# A nanobody against a putative transcriptional regulator

A phenylalanine projects from a helix of the target, a putative transcriptional regulator from Pseudomonadota, with acidic residues close by and two of the nanobody's loops resting on it. All structures and outcomes here are computed, so each change in binding is a prediction rather than a measurement.

Target sequence: MINYQNLKNFDAAEYLETKEDVLLFLNEAFSSRDTDHIVSAVESVLRSKPVRAMQGSGGNLKNVEQTFGEDRKPTLQTLICIAEALNSQLGLFPTDCTGAIS

Starting nanobody (VHH): QVQLQESGGGLVQPGGSLRLSCAASGFTSPVLPSNWVRQAPGEGREWVSSIAGASATTYYADSVKGRFTIARDNVKNTLYLLMDSLKSDDTAVYYCARATFDSSRGGRWYLSWGQGTQVTVSS

The predicted pose of the binder on its target:
Amino acid sequence: MINYQNLKNFDAAEYLETKEDVLLFLNEAFSSRDTDHIVSAVESVLRSKPVRAMQGSGGNLKNVEQTFGEDRKPTLQTLICIAEALNSQLGLFPTDCTGAIS
Amino acid sequence: QVQLQESGGGLVQPGGSLRLSCAASGFTSPVLPSNWVRQAPGEGREWVSSIAGASATTYYADSVKGRFTIARDNVKNTLYLLMDSLKSDDTAVYYCARATFDSSRGGRWYLSWGQGTQVTVSS
């Protein structure tokens, strides 16, 4: 099942099996604060099994490639479409004050 | 520098127990497979165990099933292998293999390997 020998062209998308996997994977990338990481995560998600299923006929993401921007990169609109298809939304979360002071 | 570091190996008698750890210093994801692989002297690498997915699904080779337990600590970014009922056949160098992301090289995921930790089961 899991191929661990030598993955010179490792593809994270092959290991995203469920919508929960996709959400966790994306949110981990967002927390990295690294644009290359975030773009790579969105591209991987778009190739993943649960998201490819939504790109089929009648799916919420059948036209998702129309949201891509320059050099066929995902855009903010791409992210909004993915979030909506996953019954989710993009948000900003404030940094908590440290508990040691209070 | 290697992004993964194994520890916890050693010399133990048959029937003994050890806990191996694999700490990661780069970006990883618990959703992606984290693996233990071992190599006995003069042998090829043998897959031992994996953990993957948001639900933390575990997989074991038949040779270790029921004796070894894989676990992960996502806060510490550490993978564990709890080994019980050790046998002489378990003697090997144990490697962790985990997906890591390196944004400094154009943003790609790699399957990274640690340098390994020696486990020796000897009477």

Numbering is sequential along each chain, not by an antibody scheme. Every edit is made to the nanobody, and each design is built on and compared with the reference, the best design so far.

## CDR1 and the target's Phe25 helix

Val31 lies against the target's Asp21 and Leu24. Does glutamine in place of Val31 confer improved recognition?

Result: No, predicted recognition worsens. Gln31 keeps both contacts and hydrogen-bonds to target Glu28, but binder Pro30 loses touch with that glutamate. The new bond may not repay the cost of a flexible, polar side chain beside a leucine.

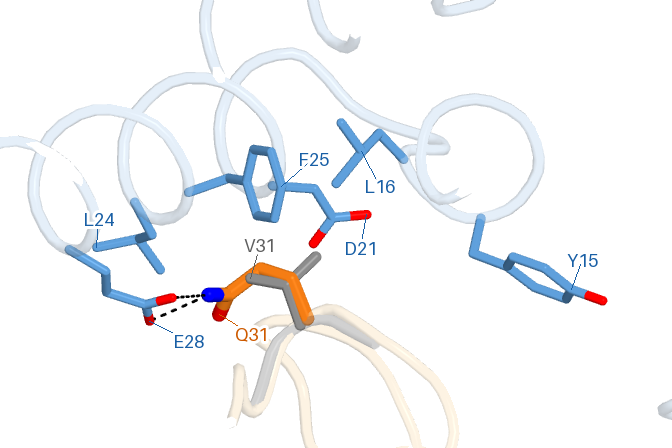
Glutamine (orange) in place of Val31 (gray), with target residues including Asp21, Leu24 and Glu28 in blue. The close-ups each come from a single predicted structure, whose polar contacts are dashed; only those that persist from model to model count as bonds in the text.

Ser29 rests on the target's Phe25 and hydrogen-bonds to its Glu28. What is the verdict on glycine in place of Ser29: tighter, looser or the same binding?

Result: Looser, by prediction. Gly29 only grazes Glu28 and gives up both interactions, presumably because it has no side chain to make them.

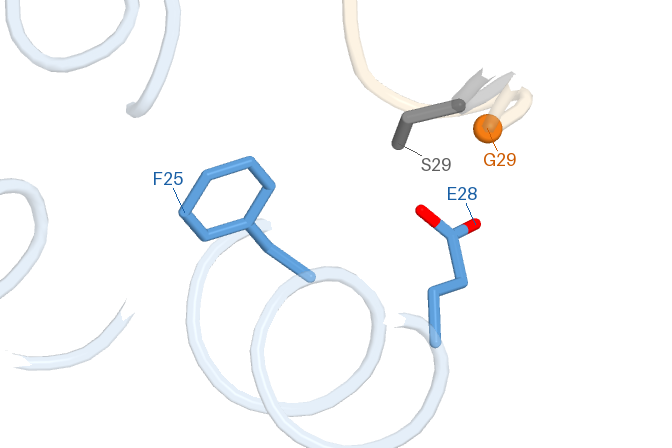
Glycine in place of Ser29, with target Phe25 and Glu28.

The same serine offers a small polar group to the helix, while Gly107 in CDR3 brushes the target's Asp36 and Ser40. How would binding shift with arginine in place of Ser29 and asparagine in place of Gly107?

Result: It is expected to weaken. Arg29 leaves target Phe25, lying against Glu28 and hydrogen-bonding to His37, while Asn107 finds no lasting partner. Binder Val31 gains target Phe25, and binder Trp113 loses target Tyr4. Neither edit can be blamed alone.

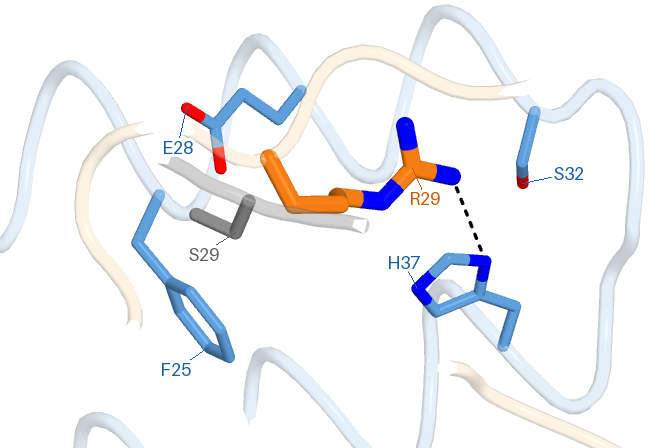
Arginine in place of Ser29, with target Phe25, Glu28, Ser32 and His37.

## CDR3 and the target's N-terminal segment

Leu111 sits against the target's Tyr4 and Leu7. Is a design with aspartate in place of Leu111 going to bind worse?

Result: Yes, it is predicted to bind far worse, and the starting design remains the reference. The complex cannot be modelled reliably, so the new contacts are unknown. A likely cause is the cost of placing a charge against hydrophobic side chains.

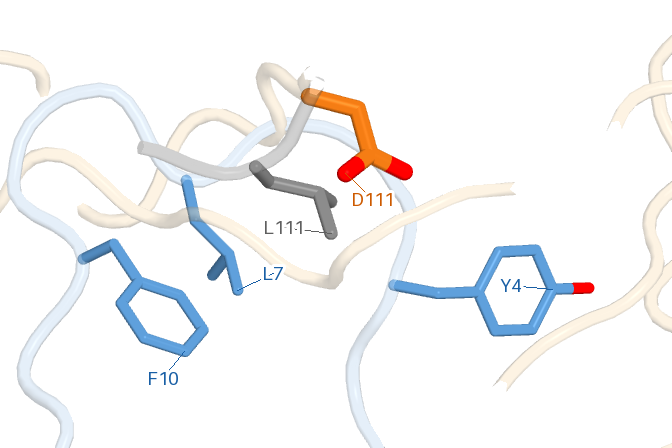
Aspartate in place of Leu111, laid onto the reference's pose, with target Tyr4, Leu7 and Phe10.

## CDR2 and CDR1 along the acidic helix

Ser55 in CDR2 makes no consistent contact with the target. True or false: arginine in place of Ser55 would cost the nanobody some binding?

Result: False; it gains predicted binding, and this design becomes the reference. Arg55 forms a salt bridge with target Glu20, so its reach and positive charge probably explain the gain. Binder Pro30 also picks up target Leu24, while binder Ser29 loses its hydrogen bond to target Glu28.

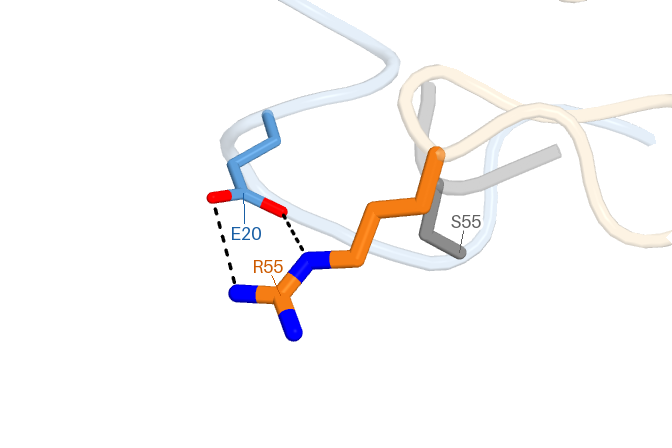
Arginine in place of Ser55, with target Glu20.

Ser29 now simply rests on the target's Phe25. Does asparagine in place of Ser29 improve recognition?

Result: Yes, modelled recognition improves, and Asn29 joins Arg55 in the reference. It still lies against Phe25 and adds a hydrogen bond to that residue's backbone. The short amide seems to reach the main chain without sacrificing the packing.

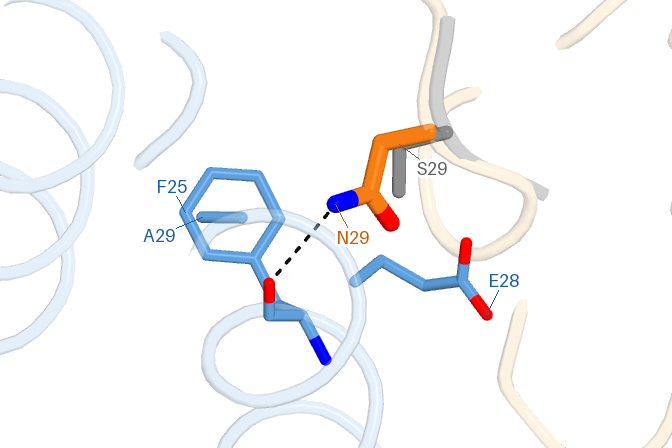
Asparagine in place of Ser29, with target Phe25, Glu28 and Ala29.

Ala52 in CDR2 has no regular partner on the target. With arginine in place of Ala52, is binding tighter, looser or the same?

Result: About the same, as computed, so Ala52 stays. Arg52 forms salt bridges with the target's Glu17 and Asp21 and hydrogen-bonds to its Tyr15 backbone. The cost of immobilizing arginine and stripping away its water may cancel these gains.

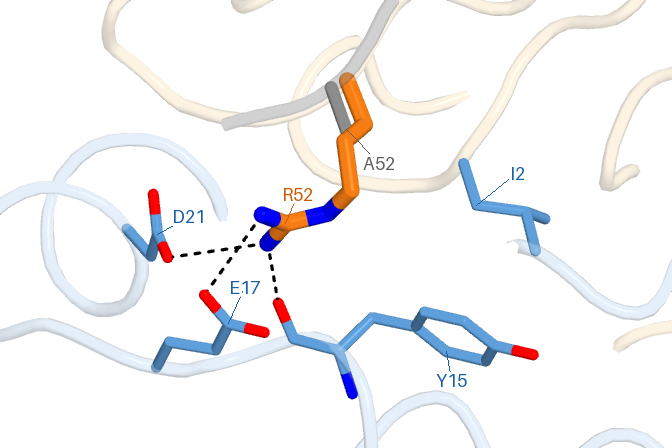
Arginine in place of Ala52, with target Ile2, Tyr15, Glu17 and Asp21.

## Around the target's Phe10

In the current reference, Leu111 only skims the target's Lys8 and Phe10. How would binding shift with tryptophan in place of Leu111?

Result: It is not expected to shift much, and the edit is dropped. Trp111 reaches the target's Ile2, Phe10 and Tyr15. The position apparently accepts a large ring without rewarding it.

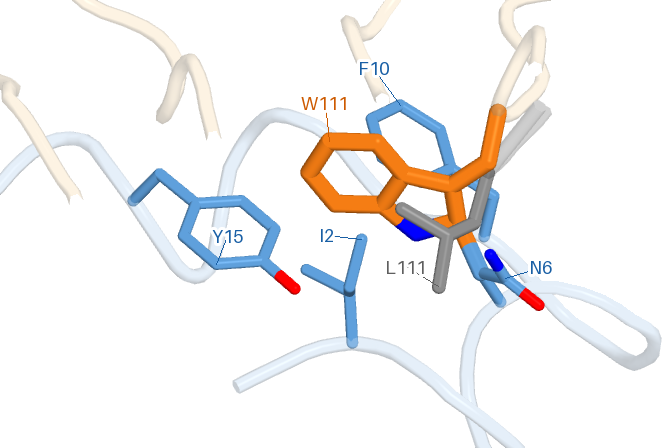
Tryptophan in place of Leu111, with target Ile2, Asn6, Phe10 and Tyr15.

In CDR3, Trp109 nestles against the target's Phe10, Ala12 and Phe25, while Tyr110 grazes that same Phe10. Will a design with phenylalanine in place of Trp109 and arginine in place of Tyr110 bind worse?

Result: No, it is predicted to bind better, and both edits enter the reference. Phe109 keeps the old partners and adds the target's His37, Ser40 and Ala41, while Arg110 stays at the margin. Several CDR1 contacts also change. The smaller ring may fit better between the helices, and arginine may suit this acidic target, but neither edit is tested alone.

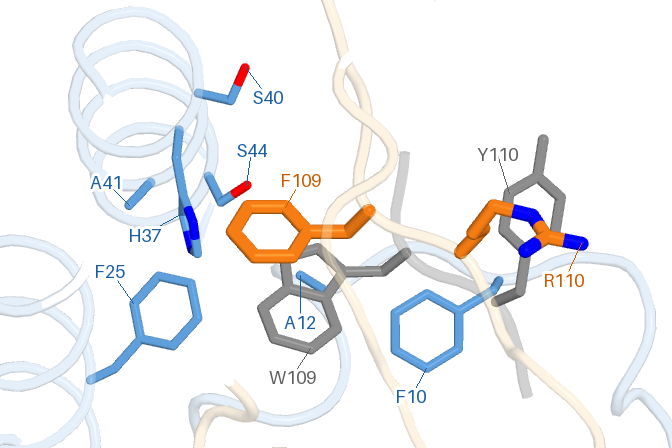
Phenylalanine in place of Trp109 and arginine in place of Tyr110, with target residues including Phe10, Phe25 and His37.

Pro33 in CDR1 touches the target's Ile2, Phe10 and Tyr15. True or false: valine in place of Pro33 would cost some binding?

Result: False; predicted binding is retained, though Pro33 stays in the reference. Val33 meets the same residues, suggesting that either compact nonpolar side chain serves. Binder Asn29 trades its hydrogen bond to the target's backbone for one to target His37.

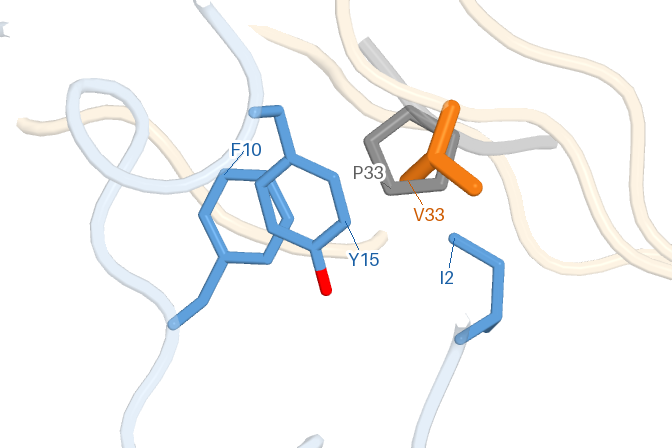
Valine in place of Pro33, with target Ile2, Phe10 and Tyr15.

## The flanks of CDR3

Phe101 lies across the target's Asp36, His37 and Ser40. Does lysine in place of Phe101 confer improved recognition?

Result: No; predicted recognition is essentially unaffected, and Phe101 stays. Lys101 keeps His37 and forms a salt bridge with target Asp34, which perhaps offsets the lost ring packing.

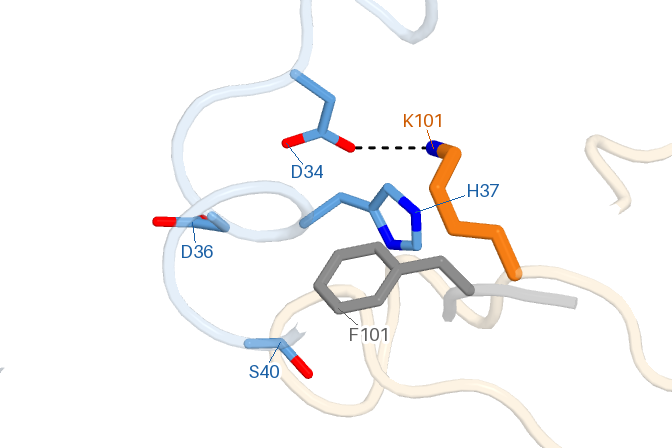
Lysine in place of Phe101, with target Asp34, Asp36, His37 and Ser40.

Leu111 now leans on the target's Leu7 and Phe10. What is the verdict on tyrosine in place of Leu111: tighter, looser or the same?

Result: Much the same, by prediction, so leucine remains. Tyr111 touches the same residues, and its ring probably supplies a comparable nonpolar surface.

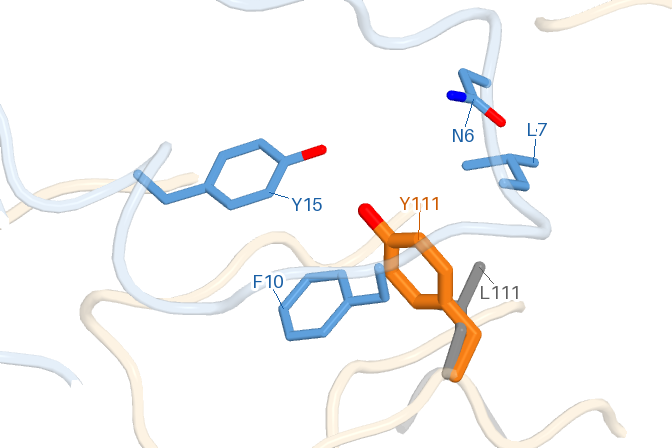
Tyrosine in place of Leu111, with target Asn6, Leu7, Phe10 and Tyr15.

Ser103 has only a glancing contact with the target's Asp34. How would binding shift with aspartate in place of Ser103?

Result: It is expected to hold about steady, and the edit is not kept. Asp103 brings its negative charge close to that of Asp34, but water may screen the repulsion at this edge of the interface.

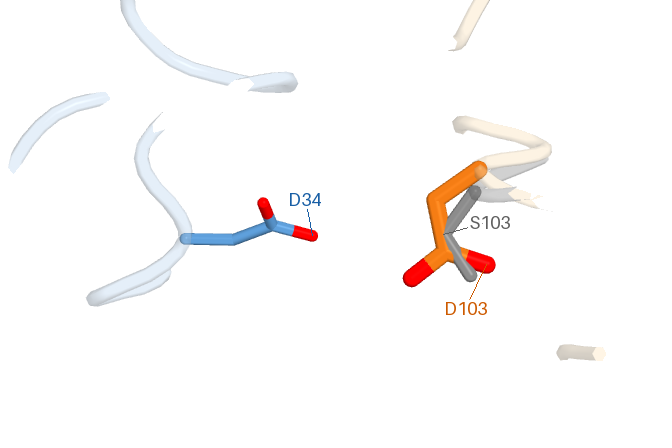
Aspartate in place of Ser103, with target Asp34.

## Between the target's Phe25 and His37

Asn29 touches the target's Phe25 and Glu28 and hydrogen-bonds to the Phe25 backbone. Phe109 fills the pocket lined by target Phe10, Ala12, Phe25, His37, Ser40 and Ala41. Will a design with leucine in place of Asn29 and tyrosine in place of Phe109 bind worse?

Result: Yes, modelled binding is worse, and both edits are dropped. Leu29 touches target Phe25 and His37, but its side chain cannot hydrogen-bond. Tyr109 keeps the pocket contacts and adds a hydrogen bond to His37. The lost backbone bond, the cost of burying a hydroxyl, or both could be responsible.

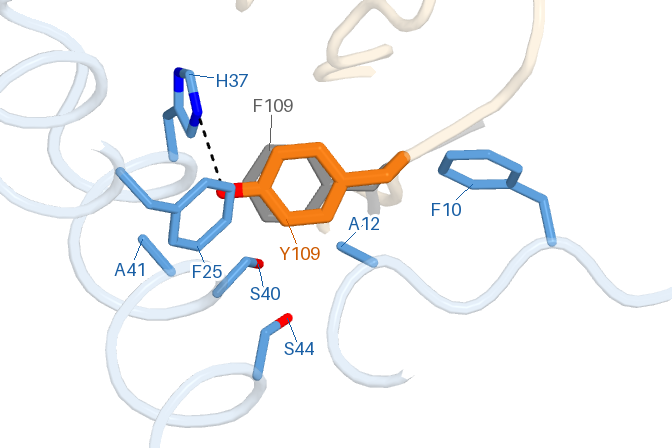
Tyrosine in place of Phe109, with target residues including Phe10, Phe25, His37 and Ser40.

## Beside the target's Ile2 and Phe10

Tyr59 in CDR2 touches the target's Ile2, and Ala99 in CDR3 touches its Phe10. True or false: tryptophan in place of Tyr59 and phenylalanine in place of Ala99 would cost some binding?

Result: True, some predicted binding is lost, and the reference stands. Trp59 lets go of Ile2, and Phe99 finds no partner beyond Phe10. Binder Pro33 loses target Phe10 and binder Phe109 loses target Ser40, although CDR1 gains other contacts. Crowding is plausible, but it cannot be assigned to either edit.

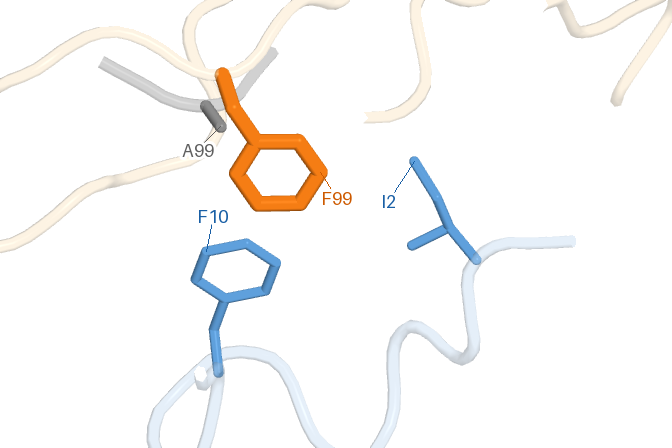
Phenylalanine in place of Ala99, with target Ile2 and Phe10.

Ser50 in CDR2 also lies against the target's Ile2. Does glycine in place of Ser50 improve recognition?

Result: No; computed recognition is about unchanged, and Ser50 stays. Gly50 loses that contact, and binder Leu111 loses target Phe10, which suggests that neither contributes much alone.

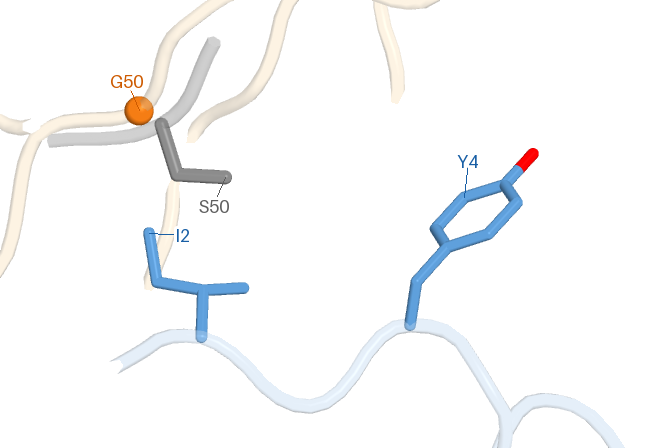
Glycine in place of Ser50, with target Ile2 and Tyr4.

## The whole interface

The best design carries asparagine in place of Ser29, arginine in place of Ser55, phenylalanine in place of Trp109 and arginine in place of Tyr110. It is predicted to bind far better than the starting nanobody, and its interface is modelled with confidence.

Final nanobody: QVQLQESGGGLVQPGGSLRLSCAASGFTNPVLPSNWVRQAPGEGREWVSSIAGARATTYYADSVKGRFTIARDNVKNTLYLLMDSLKSDDTAVYYCARATFDSSRGGRFRLSWGQGTQVTVSS

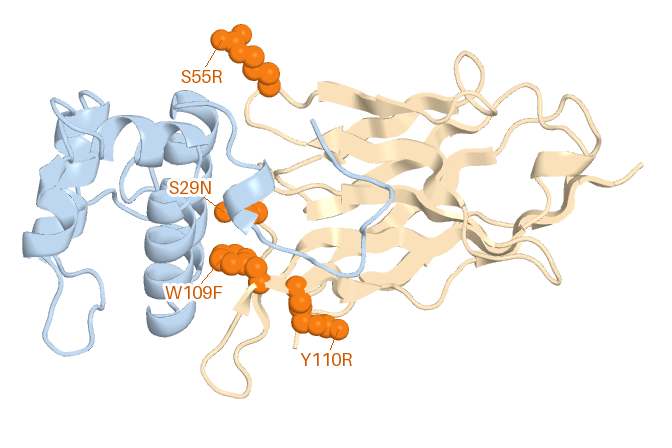
The final complex, with the target pale blue, the nanobody pale orange and the side chains that differ from the start as orange spheres.

The predictions favor a nonpolar core over the target's Phe10, Ala12 and Phe25, supplied by binder Leu32, Pro33, Ala99 and Phe109, the last introduced together with Arg110. Around it, they favor a short amide at binder position 29 to reach the target's Phe25 backbone, and arginine at 55 to pair with target Glu20. Binder position 111 appears to need a nonpolar surface, with leucine, tyrosine and tryptophan about equal.

On the binder, the predictions disfavor aspartate at 111 most strongly, and also glycine at 29 and glutamine at 31. They likewise count against the pairs Arg29 with Asn107, Leu29 with Tyr109, and Trp59 with Phe99. An added salt bridge or hydrogen bond does not guarantee better predicted binding, and the single edits that improve it add one while preserving that position's existing packing, if it has any.